The target is a DUF1851 domain-containing protein from Micrococcales.

Target sequence: MVEIADFEKIADVQPEVIDRFEGRIPDDIIELWRNYGYGTFGNGYFRVIDPVQYLDALGVEGLGKKTGDGVTVPVIATAMTDLITWEPNIGMANLRFRDEVVSGAGFEIKNVVAKLKRPRANSVVEAMNWAMYPEAVERYGVPEYGKSFTYVPLRSLGGPGTVETLKINETVTAMQLMIEMQGPIEH

Starting minibinder sequence: SKERLEEIARKLKKIADKHKRKGFTDEEIAEAPEILLPPENFKLEGGKLTLILEDDDGDDNYFTLFQN

A model of the two together, with the target as the first chain:
Amino acid sequence: MVEIADFEKIADVQPEVIDRFEGRIPDDIIELWRNYGYGTFGNGYFRVIDPVQYLDALGVEGLGKKTGDGVTVPVIATAMTDLITWEPNIGMANLRFRDEVVSGAGFEIKNVVAKLKRPRANSVVEAMNWAMYPEAVERYGVPEYGKSFTYVPLRSLGGPGTVETLKINETVTAMQLMIEMQGPIEH
Amino acid sequence: SKERLEEIARKLKKIADKHKRKGFTDEEIAEAPEILLPPENFKLEGGKLTLILEDDDGDDNYFTLFQN
């Protein structure tokens, strides 16, 4: 069982969410939901979110239309408005809406947690799109659960993509609007 | 280019129309686009929400997103 020392719980994951996905997605995601619930870790950077809320709000098409027989499952949102999903043929993917890219093969929750205990692990910072986060937190604070940083203006609308342009917004709304403006990140 | 600006305005108009159909107030409808562009790109007066975009020549272009 992966230990997440700095987890701050917001709510239990509903049994019907667990029942819907158990046996269809990796067991470490199910264990995360059972043993921790919805909440935050990694100094508020990682947010364990309701996959049904995100699926309803964004849709399979909004998540990039890469679901085959399986279900794309939103698992973690980041404080920088990235969405980490499990996808049947890809594994864990990181949908980086601010940058309009997908990154990610090889993400496992246990590996992320282990690297967070080693604060000098630059590869985790880069792989998780974390590099700007410490300065963002110093300037603006840690966003509440359900809120996260976005560029205003978006880079796709001509913004410079700097920490000075970050604003804290409702995460699901920001993702919806970025998908509507930029299109889904197809992968 | 002006074609790009028109595309941005069209998409923001669609977003504003969706919120209006959901019964949001004029102020609430004006707030959602500010997730994408800063407040100086918008003007809300008398139930009219206007988008202001600068073109490559430095001139402002004005688009009505909605009007009550």

All structures and binding outcomes here are computed predictions, not measurements.

What does F63->E, in the binder's third strand, do to the starting design?

Prediction: The variant underperforms in silico. F63 has no consistent contact with the target, yet with glutamate there the binder cannot be placed reliably. Trading an aromatic ring for a charge may disturb the binder's own fold. The starting design remains the reference, the best design so far.

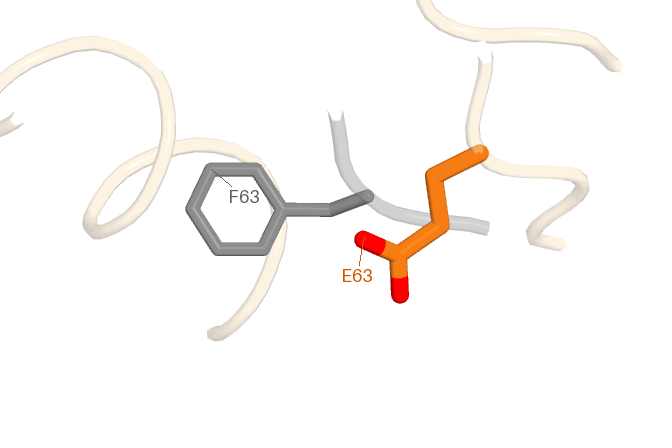
F63->E, with the old side chain in gray and the new in orange; target residues, blue in these close-ups, are too distant to appear here. Only one of the repeated predictions is pictured each time, with dashes for its possible hydrogen bonds; the text follows the consensus of the predictions, so the two can differ.

How does L65->D, on the same strand, fare?

Prediction: Predicted binding is reduced, and the edit is dropped. Binder L65 also lacks a steady target contact, and aspartate leaves the bound arrangement uncertain. Aspartate generally suits strands poorly, so the cost may again be structural.

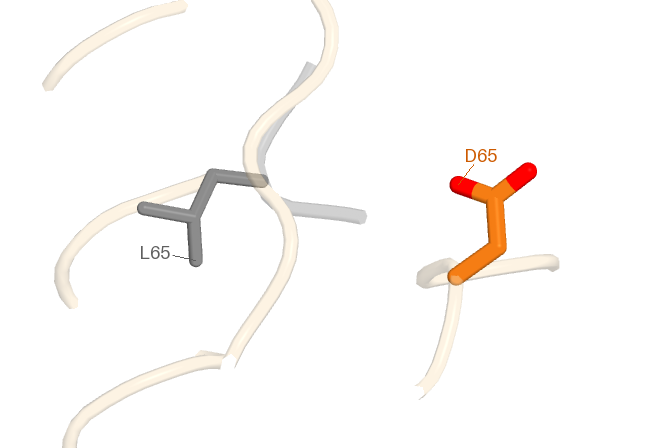
L65->D, overlaid on the earlier design's pose, with no target residue near enough to draw.

What happens with E34->Q in the binder's second helix?

Prediction: Predicted binding is much stronger, and this variant becomes the reference. Glutamate and glutamine both only graze target V152, so the contacts do not explain the gain. Since the edit preserves size while removing a negative charge, an electrostatic effect is plausible.

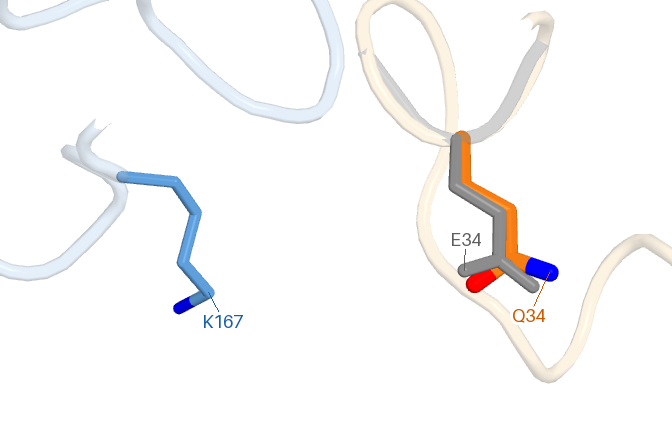
E34->Q, shown with target K167.

What about L37->F, in the loop after that helix?

Prediction: The variant underperforms in silico by a wide margin and is set aside. Leucine rests against target L157, while phenylalanine also reaches P153. Elsewhere, binder I8 gains a contact with target M181, but binder L36 loses its backbone hydrogen bond to target L154 and its contact with M178. The ring seems to shift its neighbors, though that need not be what causes the drop.

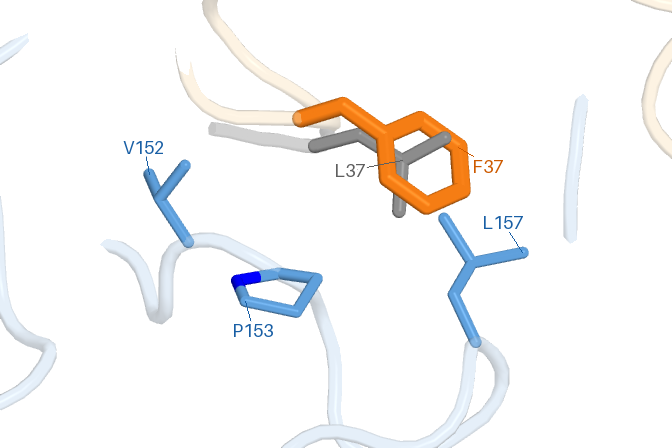
L37->F beside target V152, P153 and L157.

Does P33->L, in the second helix, make a difference?

Prediction: The variant is expected to be a stronger binder, so the edit joins E34->Q in the reference. Neither side chain makes steady contact with the target, and binder L36 even loses its contact with target M178. Proline lacks the backbone hydrogen used in helical bonding and restricts local geometry, so leucine may let the helix settle more favorably.

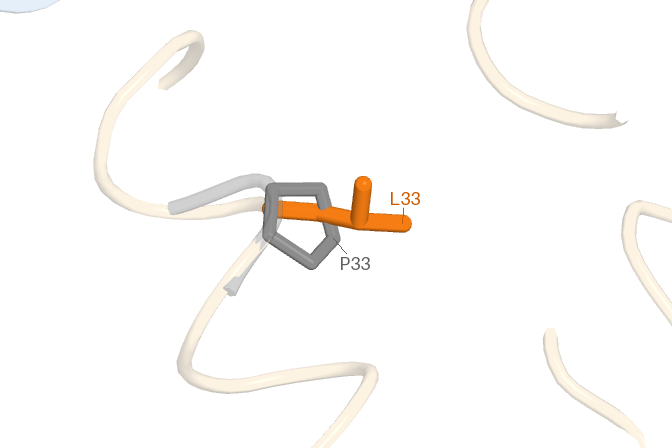
P33->L, with no target residue close enough to show.

How does the second helix respond to L36->F?

Prediction: Predicted binding is weaker, and leucine stays. Both residues sit against target L154, L177 and M181 and form a backbone-to-backbone hydrogen bond with L154. Next door, however, binder I35 loses its contacts with target N169 and T173. The larger ring may fit only by displacing that neighbor.

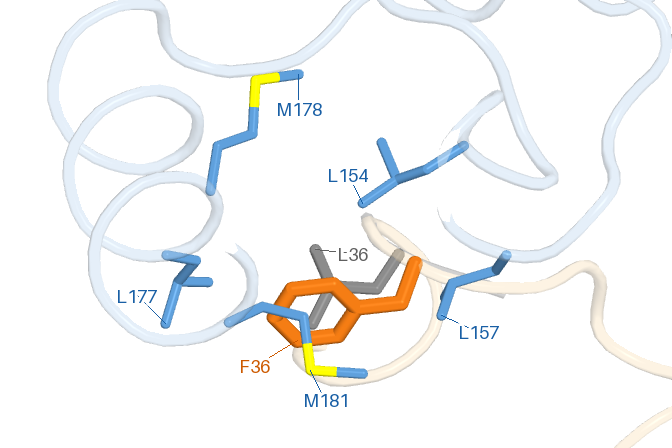
L36->F among target L154, L157, L177, M178 and M181.

What comes of I15->Y in the binder's first helix?

Prediction: Predicted binding is sharply reduced, so the reference stands. Isoleucine contacts target E180, and tyrosine touches both E180 and L177. These contacts do not account for the loss, though a bulky ring with a polar tip may sit awkwardly against the target's helix.

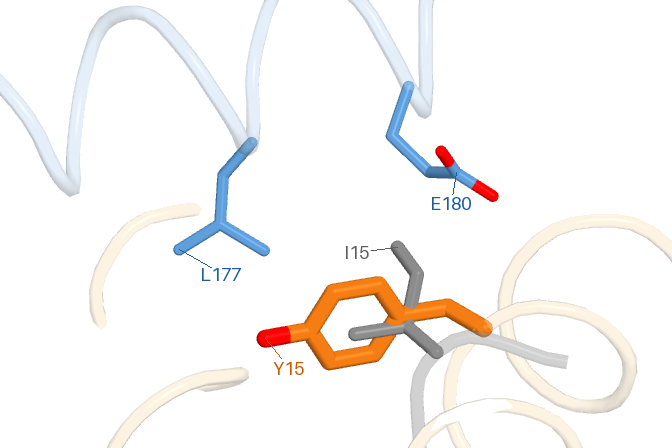
I15->Y with target L177 and E180.

What is the effect of L36->A in the second helix?

Prediction: Predicted binding is essentially unchanged, and the reference keeps leucine. Alanine retains the backbone hydrogen bond and contact with target L154 but no longer reaches L177 or M181. Those two contacts appear dispensable at this position, while a bond between backbones needs no long side chain.

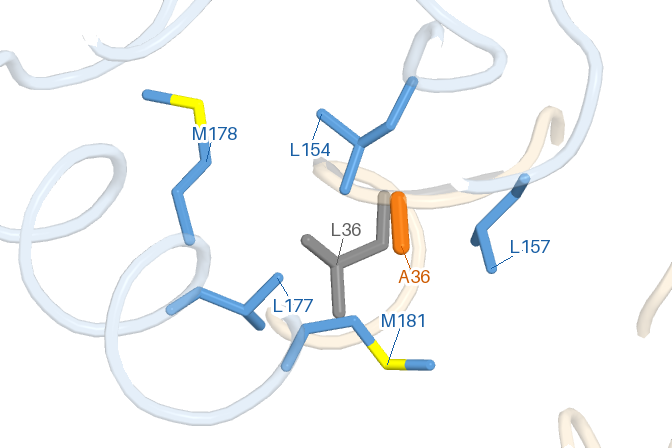
L36->A, shown with target L154, L157, L177, M178 and M181.

How does P38->Q, in the loop after the second helix, compare?

Prediction: The variant is expected to be a weaker binder and is not kept. Glutamine lies against target V152 and P153, just as proline does. With the partners unchanged, one possible explanation is that proline's rigid ring holds the binder's loop in a shape that matches the target's.

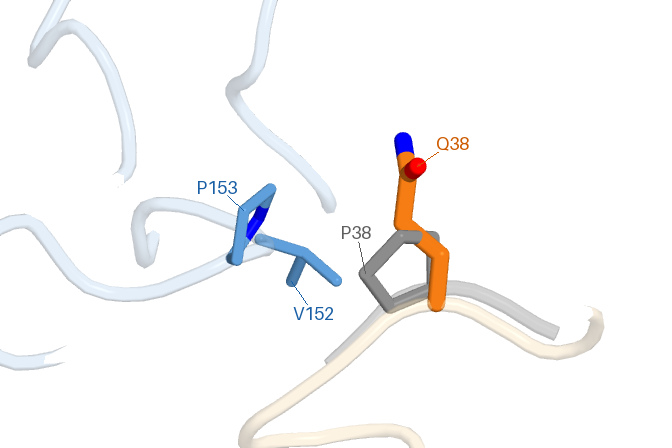
P38->Q next to target V152 and P153.

What follows from L12->V in the first helix?

Prediction: The variant performs about as well as the reference in silico and does not replace it. Both side chains touch target M181. Valine is shorter but still nonpolar, which seems sufficient beside a flexible methionine.

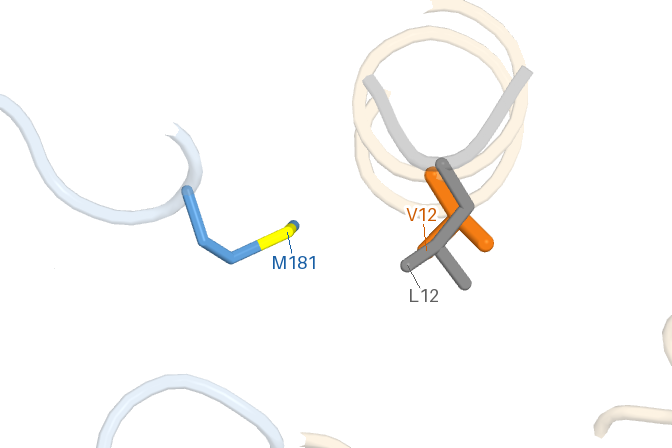
L12->V beside target M181.

What does the loop edit L37->F do now that the reference carries P33->L?

Prediction: This time predicted binding is about the same, and L37 stays. Phenylalanine again adds target P153 to the contact with L157. Binder L36 gains target L157 but loses both its packing and its hydrogen bond with L154. That bond disappears in both L37->F variants, so its loss alone cannot explain the earlier drop. An edit's effect can depend on the surrounding sequence.

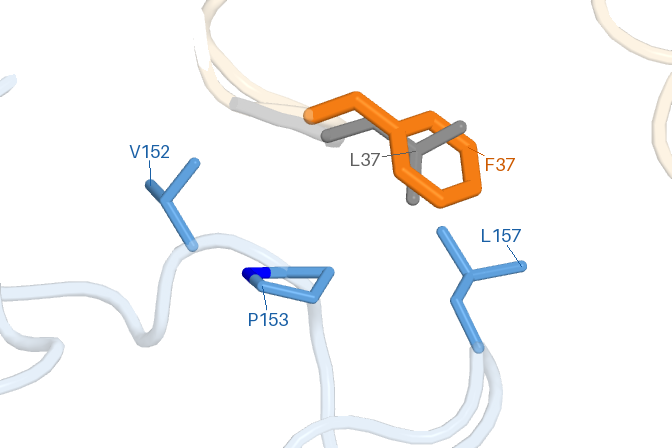
L37->F, drawn with target V152, P153 and L157.

Where does L36->E, in the second helix, leave the design?

Prediction: Predicted binding is far weaker, and the edit is discarded. Glutamate keeps the backbone hydrogen bond to target L154 and still touches L177 and M181, but stops packing against L154. Since alanine is tolerated, the likely problem is the cost of stripping water from a charged group among nonpolar side chains.

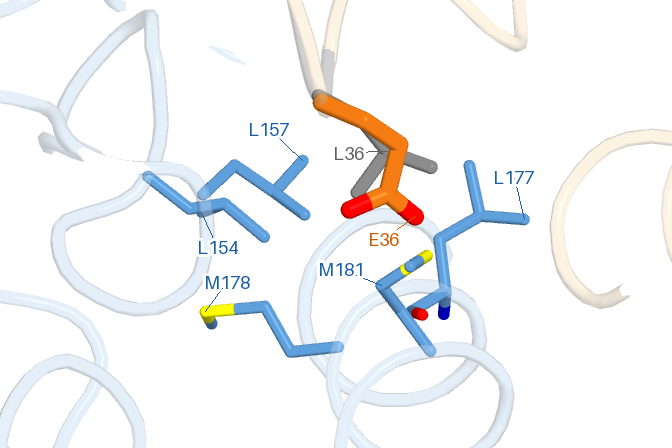
L36->E amid target L154, L157, L177, M178 and M181.

And L36->Q, glutamate's neutral counterpart at the same site?

Prediction: This variant also underperforms heavily in silico, leaving the reference in place. Where leucine nestles against target L154, L177 and M181, glutamine yields no dependable model of the complex. Together, the glutamate and glutamine results suggest that this patch disfavors polar side chains, charged or not.

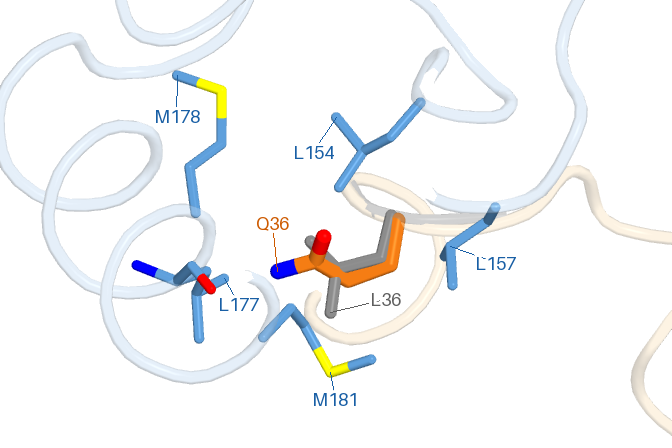
L36->Q with target L154, L157, L177, M178 and M181.

Does R4->Q, early in the first helix, matter?

Prediction: Predicted binding holds roughly level, and the edit is not adopted. Arginine donates a hydrogen bond to the backbone of target S156, whereas glutamine finds no lasting partner. The bond apparently adds little, perhaps because water can take its place.

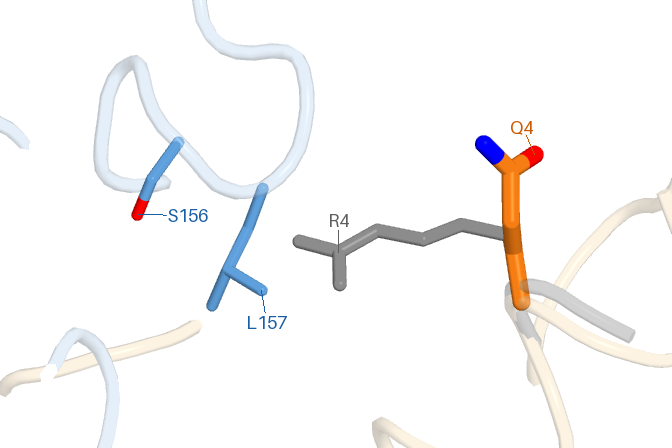
R4->Q near target S156 and L157.

How does K11->Y, further along that helix, turn out?

Prediction: Predicted binding is reduced, so lysine is retained. It both leans on target M181 and hydrogen bonds to that residue's backbone, while tyrosine keeps only the packing. A flexible carbon chain ending in an amine can probably do both jobs more easily than a rigid ring.

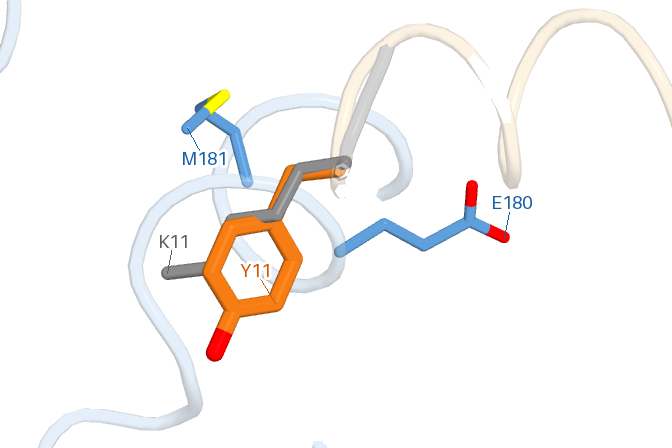
K11->Y alongside target E180 and M181.

What happens one position over, with L12->K?

Prediction: The variant is expected to be a much weaker binder and is rejected. Leucine sits against target M181, but with lysine no reliable binding position emerges. Given that valine is tolerated, the charge probably disrupts nonpolar packing, either at the interface or within the binder.

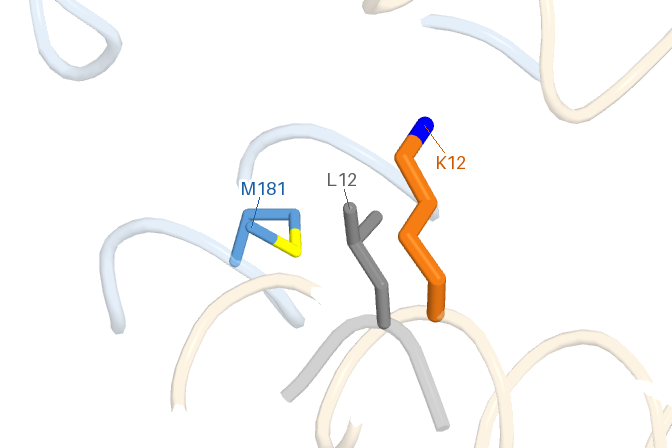
L12->K, shown with target M181.

What does I8->L, a swap between isomers in the first helix, bring?

Prediction: The variant underperforms in silico, and isoleucine stays. Both residues contact target L157 and M181, but binder R4 loses its hydrogen bond to target S156. R4->Q gives up that bond at no clear cost, so a subtler change in fit from leucine's different branching seems the likelier cause.

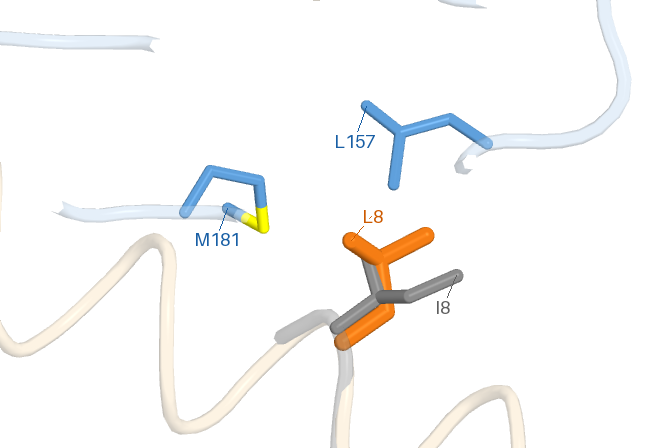
I8->L with target L157 and M181.

How does A32->R in the second helix fare?

Prediction: The variant outperforms the reference in silico and replaces it. Alanine only brushes target L177, and arginine lightly touches T173 as well. Such faint contacts leave the gain largely unexplained. Like E34->Q, the edit makes this helix less negative, which may suit the target.

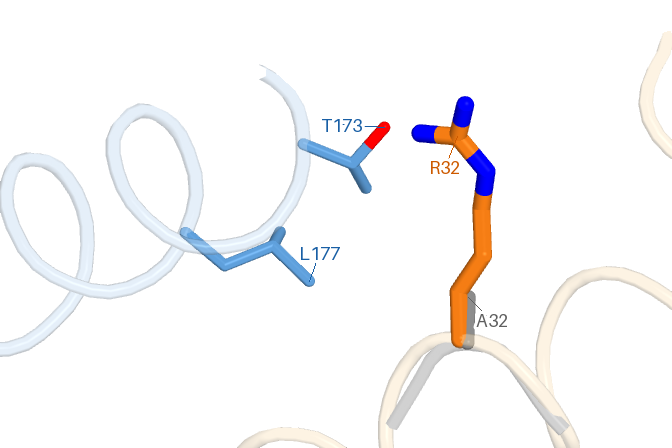
A32->R beside target T173 and L177.

The best design overall carries A32->R, P33->L and E34->Q. Its predicted binding is much stronger than that of the starting design, and its interface is modelled with confidence.

Final sequence: SKERLEEIARKLKKIADKHKRKGFTDEEIAERLQILLPPENFKLEGGKLTLILEDDDGDDNYFTLFQN

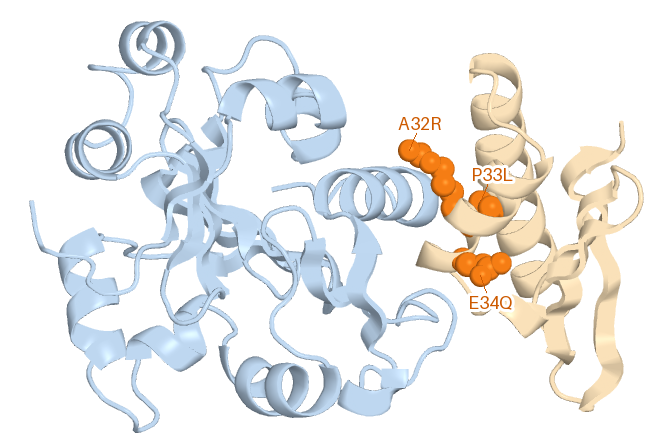
The whole final complex, with the target in pale blue, the binder in pale orange and side chains that differ from the start as orange spheres.

For this target, the predictions favor a binder that covers a mostly nonpolar surface spanning the V152 to L157 loop and the helix bearing L177 and M181. From the binder's first helix, I8 meets target L157, K11 and L12 meet target M181, and I15 meets target E180 and M181. Isoleucine is preferred over leucine at 8 and strongly over tyrosine at 15. Position 11 favors lysine, which both packs and hydrogen bonds, and position 12 accepts leucine or valine but not lysine. The hydrogen bond from binder R4 appears optional.

Further along, binder I35 lies against target N169, T173, A174 and L177, while binder L36 bonds to the backbone of target L154. The predictions favor leucine or alanine at 36, with phenylalanine and especially polar side chains best avoided. Against the target's loop, leucine is the safer choice at binder position 37, and proline is preferred at 38. All the predicted gains come from binder positions 32 to 34, which hardly touch the target. There, the favored design has no proline and less negative charge, leaving the main contact residues as they are.